# Mutational analysis of a minibinder against a MaoC-like protein

The target was a MaoC-like domain-containing protein from Psychrobacillus.

Target sequence: MNFIRQPNTTISRTLYETDIALFRTLSGNGNLEKALFADNRQLVMLAIGILNRTFNLEEFLVAVVAQKWKFYRKVKIGETLSVAYQILDNKTFGNKRYKYDIKIDLIVEENIVGAGIWGIMLNSKL

Starting minibinder sequence: EEVGPLKLRTPDGKKLGTFLSIDKNKVNIFVFKKNTPPIEKSKTYTYKEVDEMLKKGEIIPIKQ

Predicted structure:
Amino acid sequence: MNFIRQPNTTISRTLYETDIALFRTLSGNGNLEKALFADNRQLVMLAIGILNRTFNLEEFLVAVVAQKWKFYRKVKIGETLSVAYQILDNKTFGNKRYKYDIKIDLIVEENIVGAGIWGIMLNSKL
Amino acid sequence: EEVGPLKLRTPDGKKLGTFLSIDKNKVNIFVFKKNTPPIEKSKTYTYKEVDEMLKKGEIIPIKQ
């Protein structure tokens, strides 16, 4: 019997034009005009930012040890992203290191637009 | 590869990670444990602060 197949949902964040503009500057591709869609890397940044509210990653994240992402459609300005996550596995190491494997679904209007497995090391338990 | 969070570096080549804050017009920049950049821990910045850091060369985008 698998009791971890019920993922947790999160708050949402709307993608704004200013977010797209910042990403162009940060990526070194600041001359792209009128981008209508977020880059997939920006979607990952947004998803992790949403999860930071839940896990306080800015205080506890030691490393991203593995990640794998798939994307099914682009997300455009004005759309609102949320995530569903499920902790698939955890492992404790010495010296206050805790590894987690987390399934993450990127959701817009009840549709999964991308998904990933995110492996992280924290210095505090979730 | 290109699918993870956008990455930045310091002028001396230390790598920094980023994620978007849920607060509007803010981004979090964090230090990987192996790096000793001028940004020693994760911190949230306004977009204006990020523009200033880029202009001063304190952070540099890692392209493709």

All structures and binding outcomes reported here were computed rather than measured.

## Terminal loops and the first strand

In round 1, the K63→L variant was predicted to bind about as well as the starting design, which remained the reference. Binder loop residue K63 had no steady target contact, and leucine only grazed target S27 and G28. The pose shifted, with binder F19 trading target I48, G49 and N52 for L26, for no net benefit.

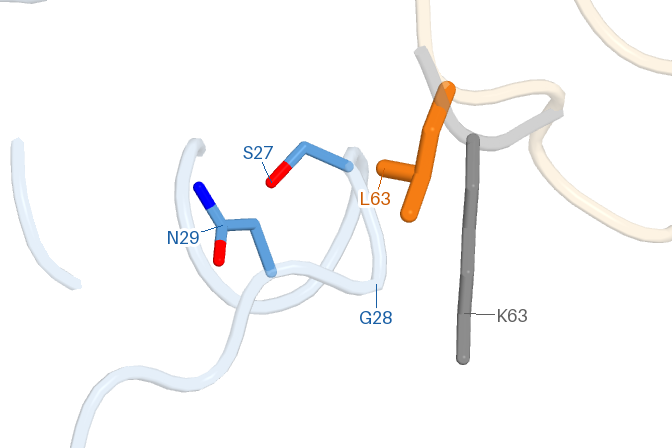
K63→L near target S27, G28 and N29, with the old side chain in gray, the new one in orange and target residues in blue. Dashes in these pictures mark polar contacts in a single prediction; the description keeps to bonds found in a majority of the models.

With P5→N installed in round 2, the binder was expected to be inferior. The loop proline had rested against V44 and I48 on a target helix, and the variant could not be placed reliably. A polar, more flexible residue probably suited this nonpolar patch less well.

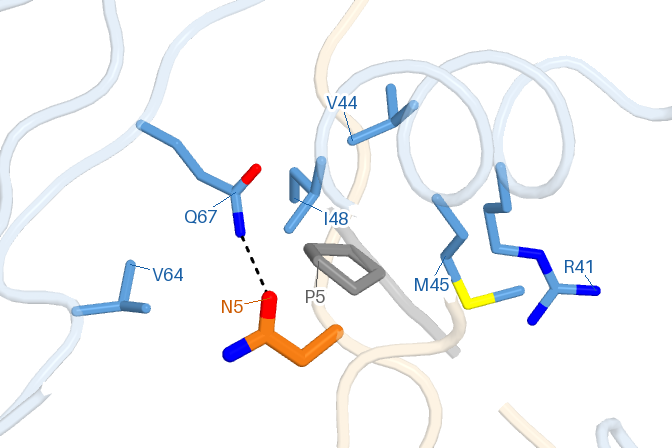
P5→N among target residues including V44, M45 and I48.

In round 3, the model suggested that L8→K loosened binding relative to the reference. Binder loop residue L8 had packed against target L26, whereas lysine gave no dependable pose. The likely cost was a charge where two leucines had met.

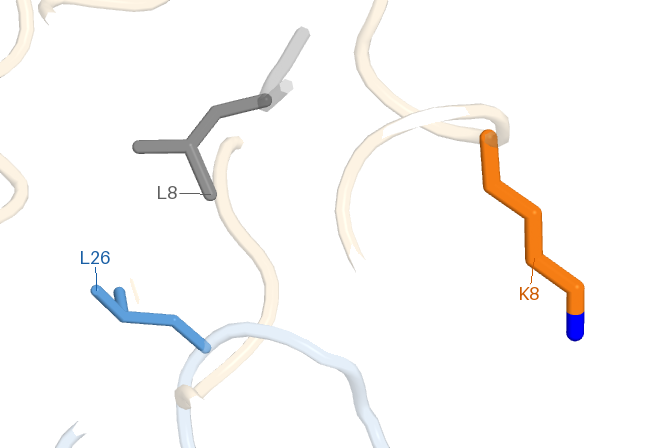
L8→K laid onto the earlier pose, beside target L26.

Modeling in round 4 suggested that, upon E2→Q/L20→Q, the binder lost affinity. Its placement became uncertain. Binder loop residue E2 had no steady contact, but first-strand L20 had packed against target R13, D19, M45 and L46 and shared a backbone hydrogen bond with M45. Losing the leucine was the likelier cause, although neither mutation was tested alone.

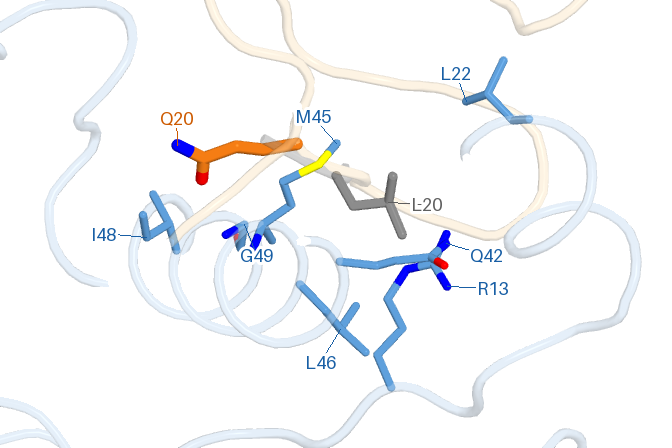
L20→Q laid onto the earlier pose, near target R13, M45 and L46.

In round 5, the L20→E variant was predicted to be a weaker binder than the reference. This time a change at position 20 alone left the complex poorly defined. Glutamate could in principle keep the backbone hydrogen bond, so the result pointed to a need for nonpolar packing against target M45 and L46.

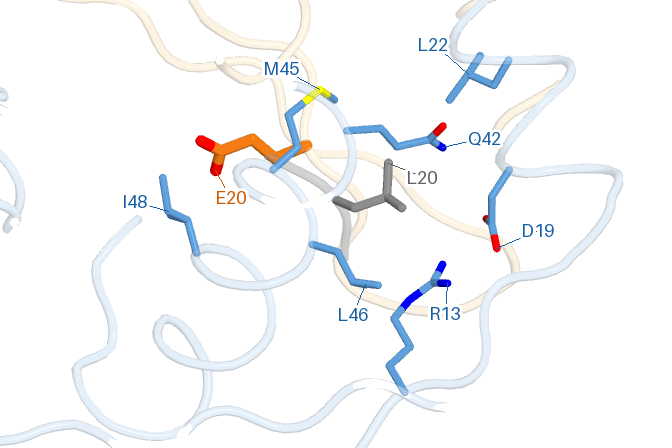
L20→E laid onto the earlier pose, near target D19, M45 and L46.

## The binder helix and contacts along the target strands

With V3→D/D51→Y installed in round 6, the binder was predicted to be superior, and it became the reference. Binder loop position 3 gave up packing against target F71 and only brushed Q67 and W69. In the binder helix, Y51 packed against target T25, which aspartate had scarcely reached. Binder F30 and F32 also gained contact with target V64. The larger aromatic side chain plausibly helped, but the two mutations were not separated.

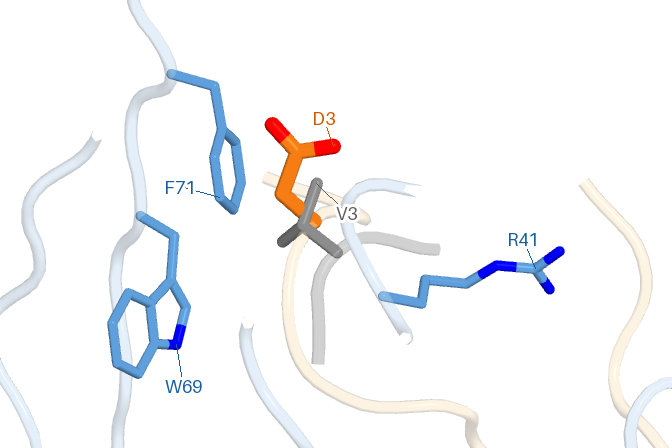
V3→D near target R41, W69 and F71.

The modeled complex in round 7 suggested that I39→V left binding essentially unchanged, and the mutation was not kept. The binder's loop isoleucine had only skimmed target V62 and R97, and valine made no steady contact. Trimming so marginal a side chain apparently cost little.

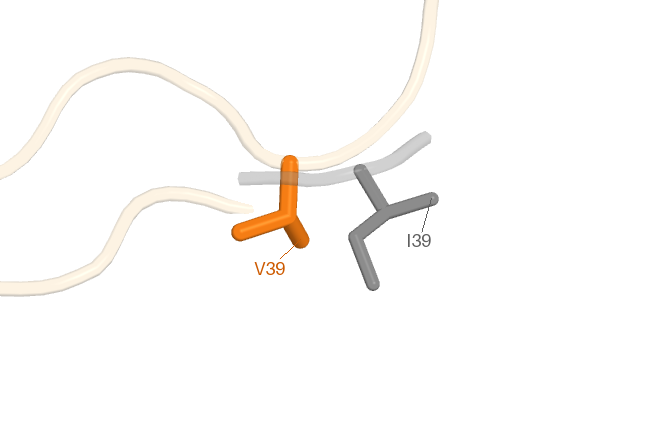
I39→V with the old binder laid onto the new pose and no target residue close enough to draw.

Modeling in round 8 suggested that, upon K33→E/L54→N, the binder lost much of its affinity. No reliable pose emerged. Binder loop residue K33 had shared a backbone hydrogen bond with target V64, and helix residue L54 had packed against target L26. The charge reversal, the loss of nonpolar packing or both could have been responsible.

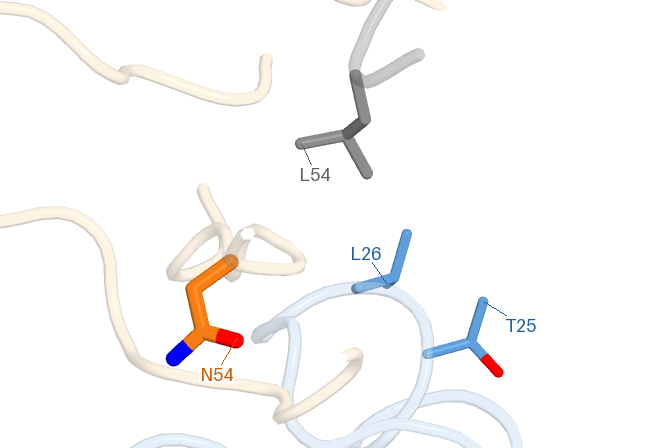
L54→N laid onto the earlier pose, beside target T25 and L26.

In round 9, the S42→E variant was computed to be weaker than the reference. S42, in the binder's third strand, had formed a backbone hydrogen bond with target L61, and the variant had no well-defined placement. Glutamate may have crowded this pairing or been repelled by nearby target E58.

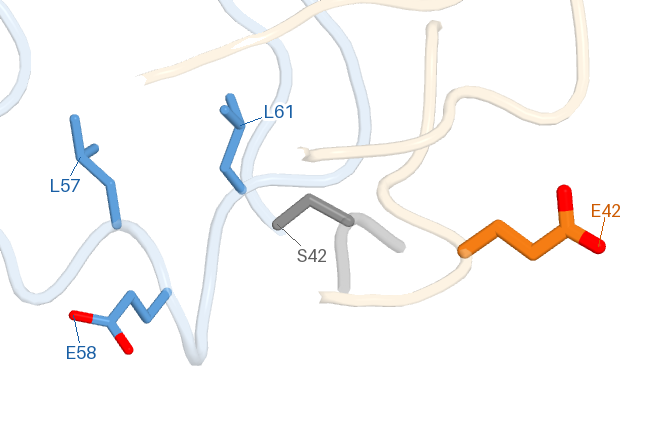
S42→E laid onto the earlier pose, near target L57, E58 and L61.

With K33→R installed in round 10, the binder was expected to be about equivalent, so the reference stood. Arginine kept the positive charge but made no steady contact, and the backbone bond to target V64 disappeared. That bond thus seemed dispensable, and its loss alone was unlikely to explain round 8.

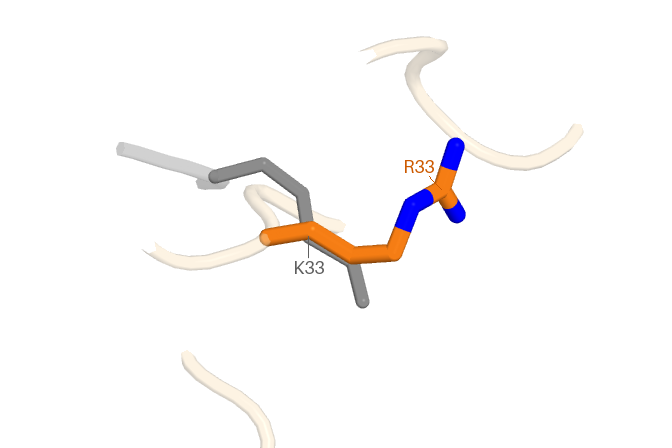
K33→R with the old binder laid onto the new pose and no target residue within drawing range.

## Packing around target L26 and M45

In round 11, the model suggested that K41→Y/P61→S greatly loosened binding. The variant could not be positioned with confidence. Binder K41, in the third strand, had lightly touched target E59, L61 and V62, while loop residue P61 had rested on target S27. Added bulk at one site or lost proline packing at the other may have contributed.

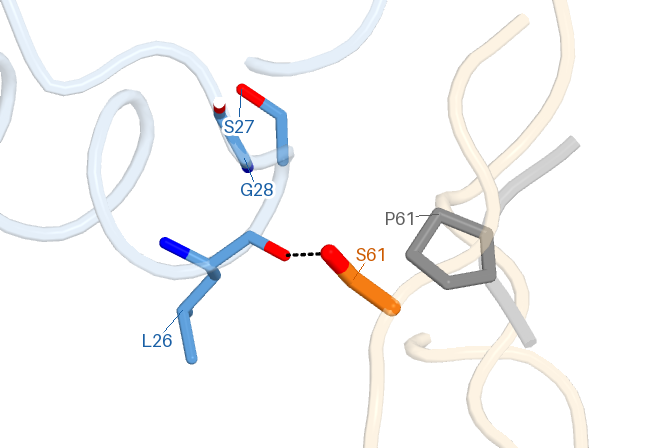
P61→S beside target L26, S27 and G28.

Modeling in round 12 suggested that, upon F19→L/L20→V, the binder lost affinity sharply. Its pose was unresolved. In the binder's first strand, F19 had spanned target M45, I48, G49, N52, L57 and E58, while L20 lay against M45 and L46. Both replacements were nonpolar but smaller, implying that this pair needed size and shape as well as hydrophobicity.

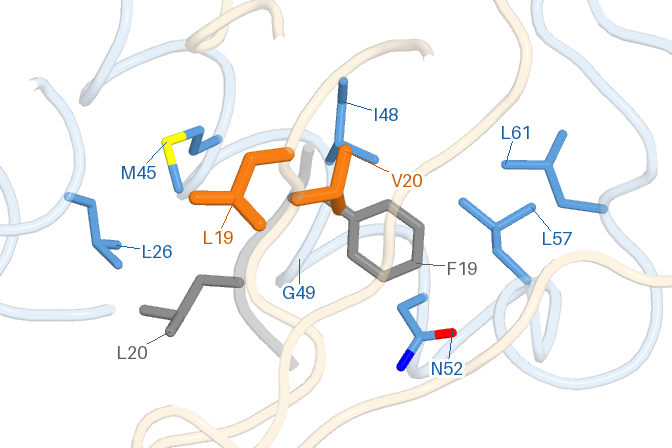
F19→L/L20→V laid onto the earlier pose, near target M45, I48, G49 and N52.

## Binder loops and neighboring nonpolar contacts

In round 13, the P37→N variant was predicted to be the stronger binder and replaced the reference. This loop position stayed peripheral, exchanging a light touch on target R97 for light touches on V62 and A63. Nearby binder I39, however, gained packing against target L61 and V62 and a backbone hydrogen bond with V62, while binder F30 and F32 lost their packing against target V64. Removing proline's constraint probably let the loop settle along the target strand.

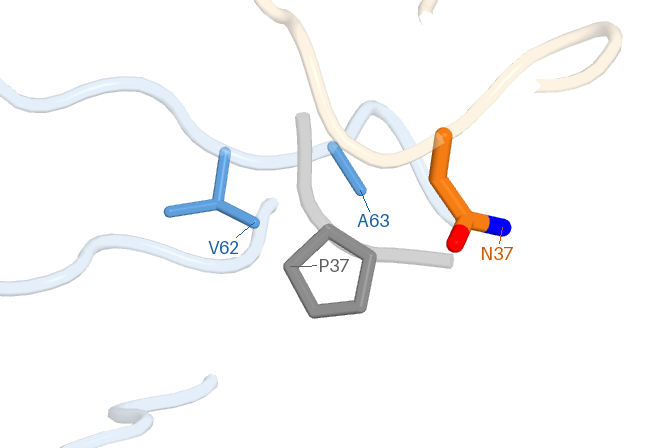
P37→N near target V62 and A63, with the old binder laid onto the new pose.

With N25→D installed in round 14, the binder was modeled as roughly equivalent, and the mutation was dropped. The loop asparagine had hydrogen-bonded to target T18, whereas aspartate made no steady contact. The pose shifted, and new packing, including binder P5 against target M45, may have offset the losses.

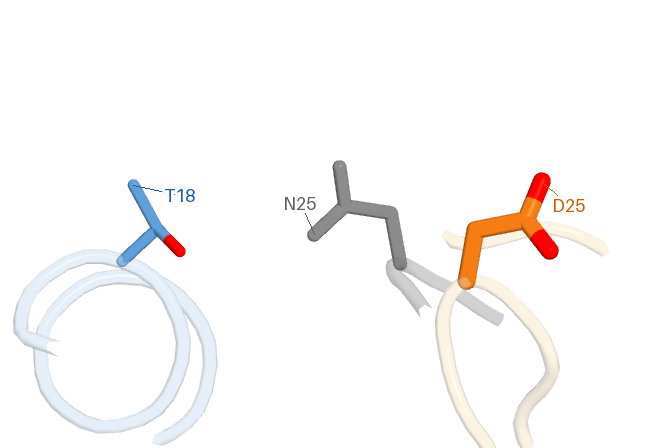
N25→D beside target T18.

In round 15, the model suggested that L54→V/P61→N loosened binding by a wide margin. No trustworthy pose was found. Binder helix residue L54 and loop residue P61 had both covered target L26, with P61 also meeting G28. Shortening one and making the other polar probably disrupted this shared patch, although their separate effects were unknown.

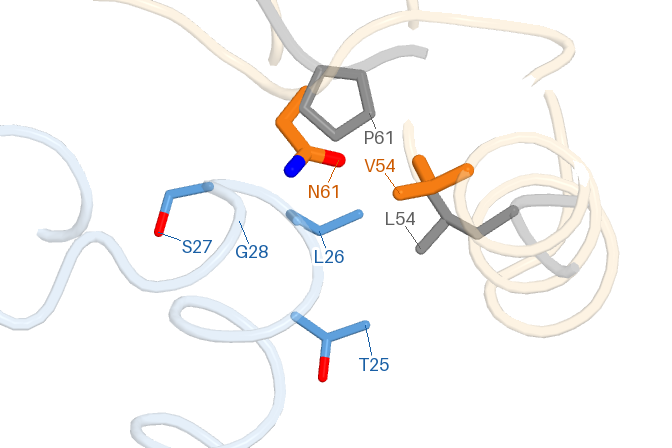
L54→V/P61→N near target T25, L26, S27 and G28.

Modeling in round 16 suggested that, upon L8→V/L20→S, the binder suffered a large loss of affinity. The complex became ill-defined. Binder L8 had contacted target L26, and binder L20 had contacted target M45 and L46. Smaller side chains presumably left these surfaces poorly covered, in keeping with the earlier losses when either leucine was replaced.

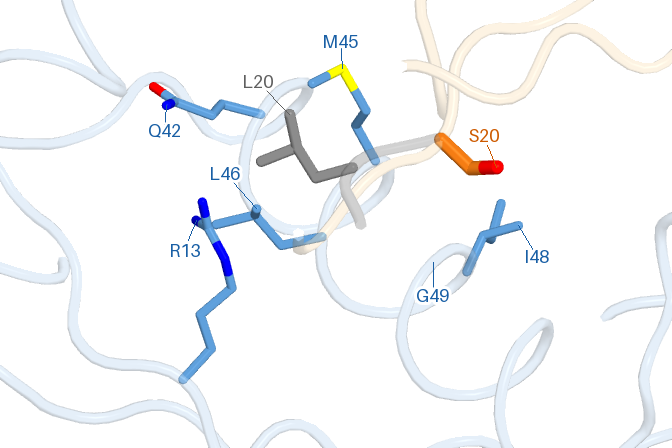
L20→S among target residues including R13, M45 and L46.

In round 17, the P38→V variant was predicted to be far stronger than the reference and was carried forward. The loop proline had grazed target V62, and valine only grazed V62 and A63. The gains lay elsewhere: binder D3 hydrogen-bonded to target N40 and packed against F71, and binder P5 met target Q67. Local contacts did not explain so large an effect, though a freer loop may have let the whole binder seat better.

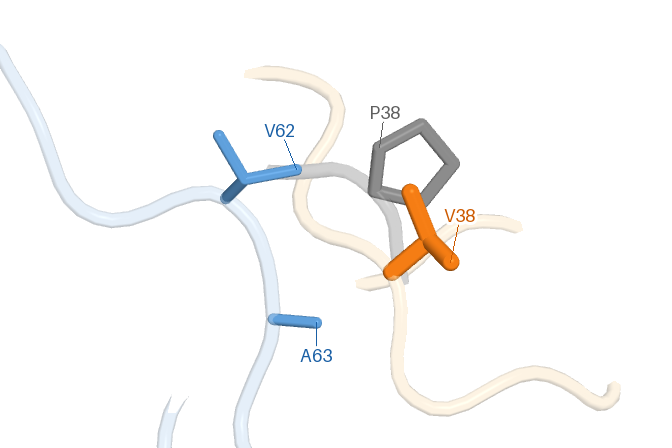
P38→V beside target V62 and A63.

With L8→S/F30→P installed in round 18, the binder was expected to be far inferior. Binder position 8 exchanged packing against target L26 for a hydrogen bond to its backbone. Second-strand position 30 lost its slight contact with target V64, and the contacts that binder D3 and P5 had gained in round 17 vanished. Lost leucine packing or distortion of the strand by proline could each have contributed.

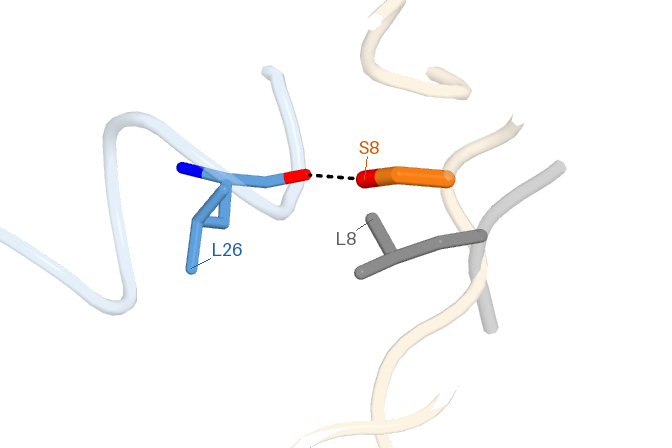
L8→S beside target L26.

The modeled complex in round 19 suggested that P61→A loosened binding relative to the reference. The loop proline had lain across target L26, S27 and G28, whereas alanine made no steady contact. Binder S21 and N25 also lost their hydrogen bonds to target R13 and T18, respectively. The ring probably supplied both packing and rigidity, consistent with the losses in both double mutants that replaced it.

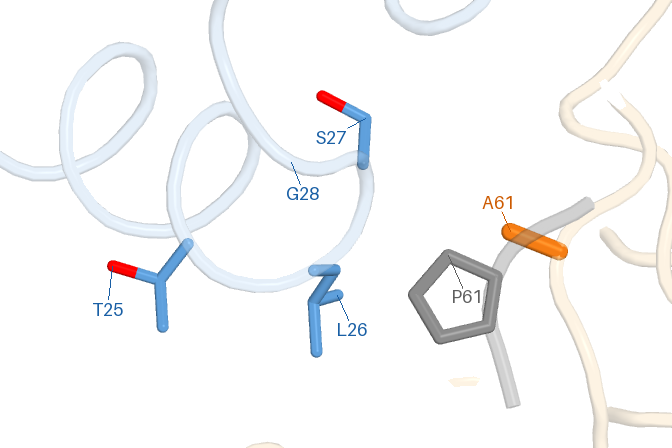
P61→A near target T25, L26, S27 and G28.

## The interface as a whole

The best design came from round 17 and carried V3→D/P37→N/P38→V/D51→Y. It was predicted to bind far better than the starting design, with a confidently modeled interface.

Final sequence: EEDGPLKLRTPDGKKLGTFLSIDKNKVNIFVFKKNTNVIEKSKTYTYKEVYEMLKKGEIIPIKQ

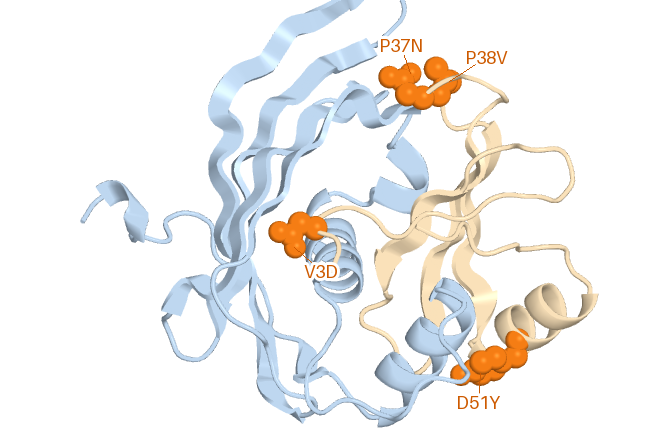
The whole final complex, with the target in pale blue, the binder in pale orange and side chains that differ from the start as orange spheres.

The predictions favored well-fitted nonpolar cover on the target's helices. Binder L6, L8, V50, L54 and P61 surrounded target L26, while binder F19 and L20 covered the stretch from target M45 to N52. Single mutations supported leucine at binder positions 8 and 20 and proline at 5 and 61; evidence for F19, Y51 and L54 came only from paired mutations. Binder Y47 and Y51 combined aromatic packing with hydrogen bonds to target D19 and the L22 backbone, respectively, and binder D3 added a polar contact with target N40.

Along target V62 to V64, the predictions favored a binder loop without proline at positions 37 and 38, in which N37 and I39 formed backbone hydrogen bonds to the strand. Proline therefore appeared useful where its ring packed against the target and costly where it might restrict backbone pairing. The predictions disfavored polar, charged or smaller replacements at the nonpolar anchors tested at binder positions 5, 8, 20 and 61, as well as glutamate at position 42, and were indifferent to the peripheral mutations N25→D, K33→R and K63→L.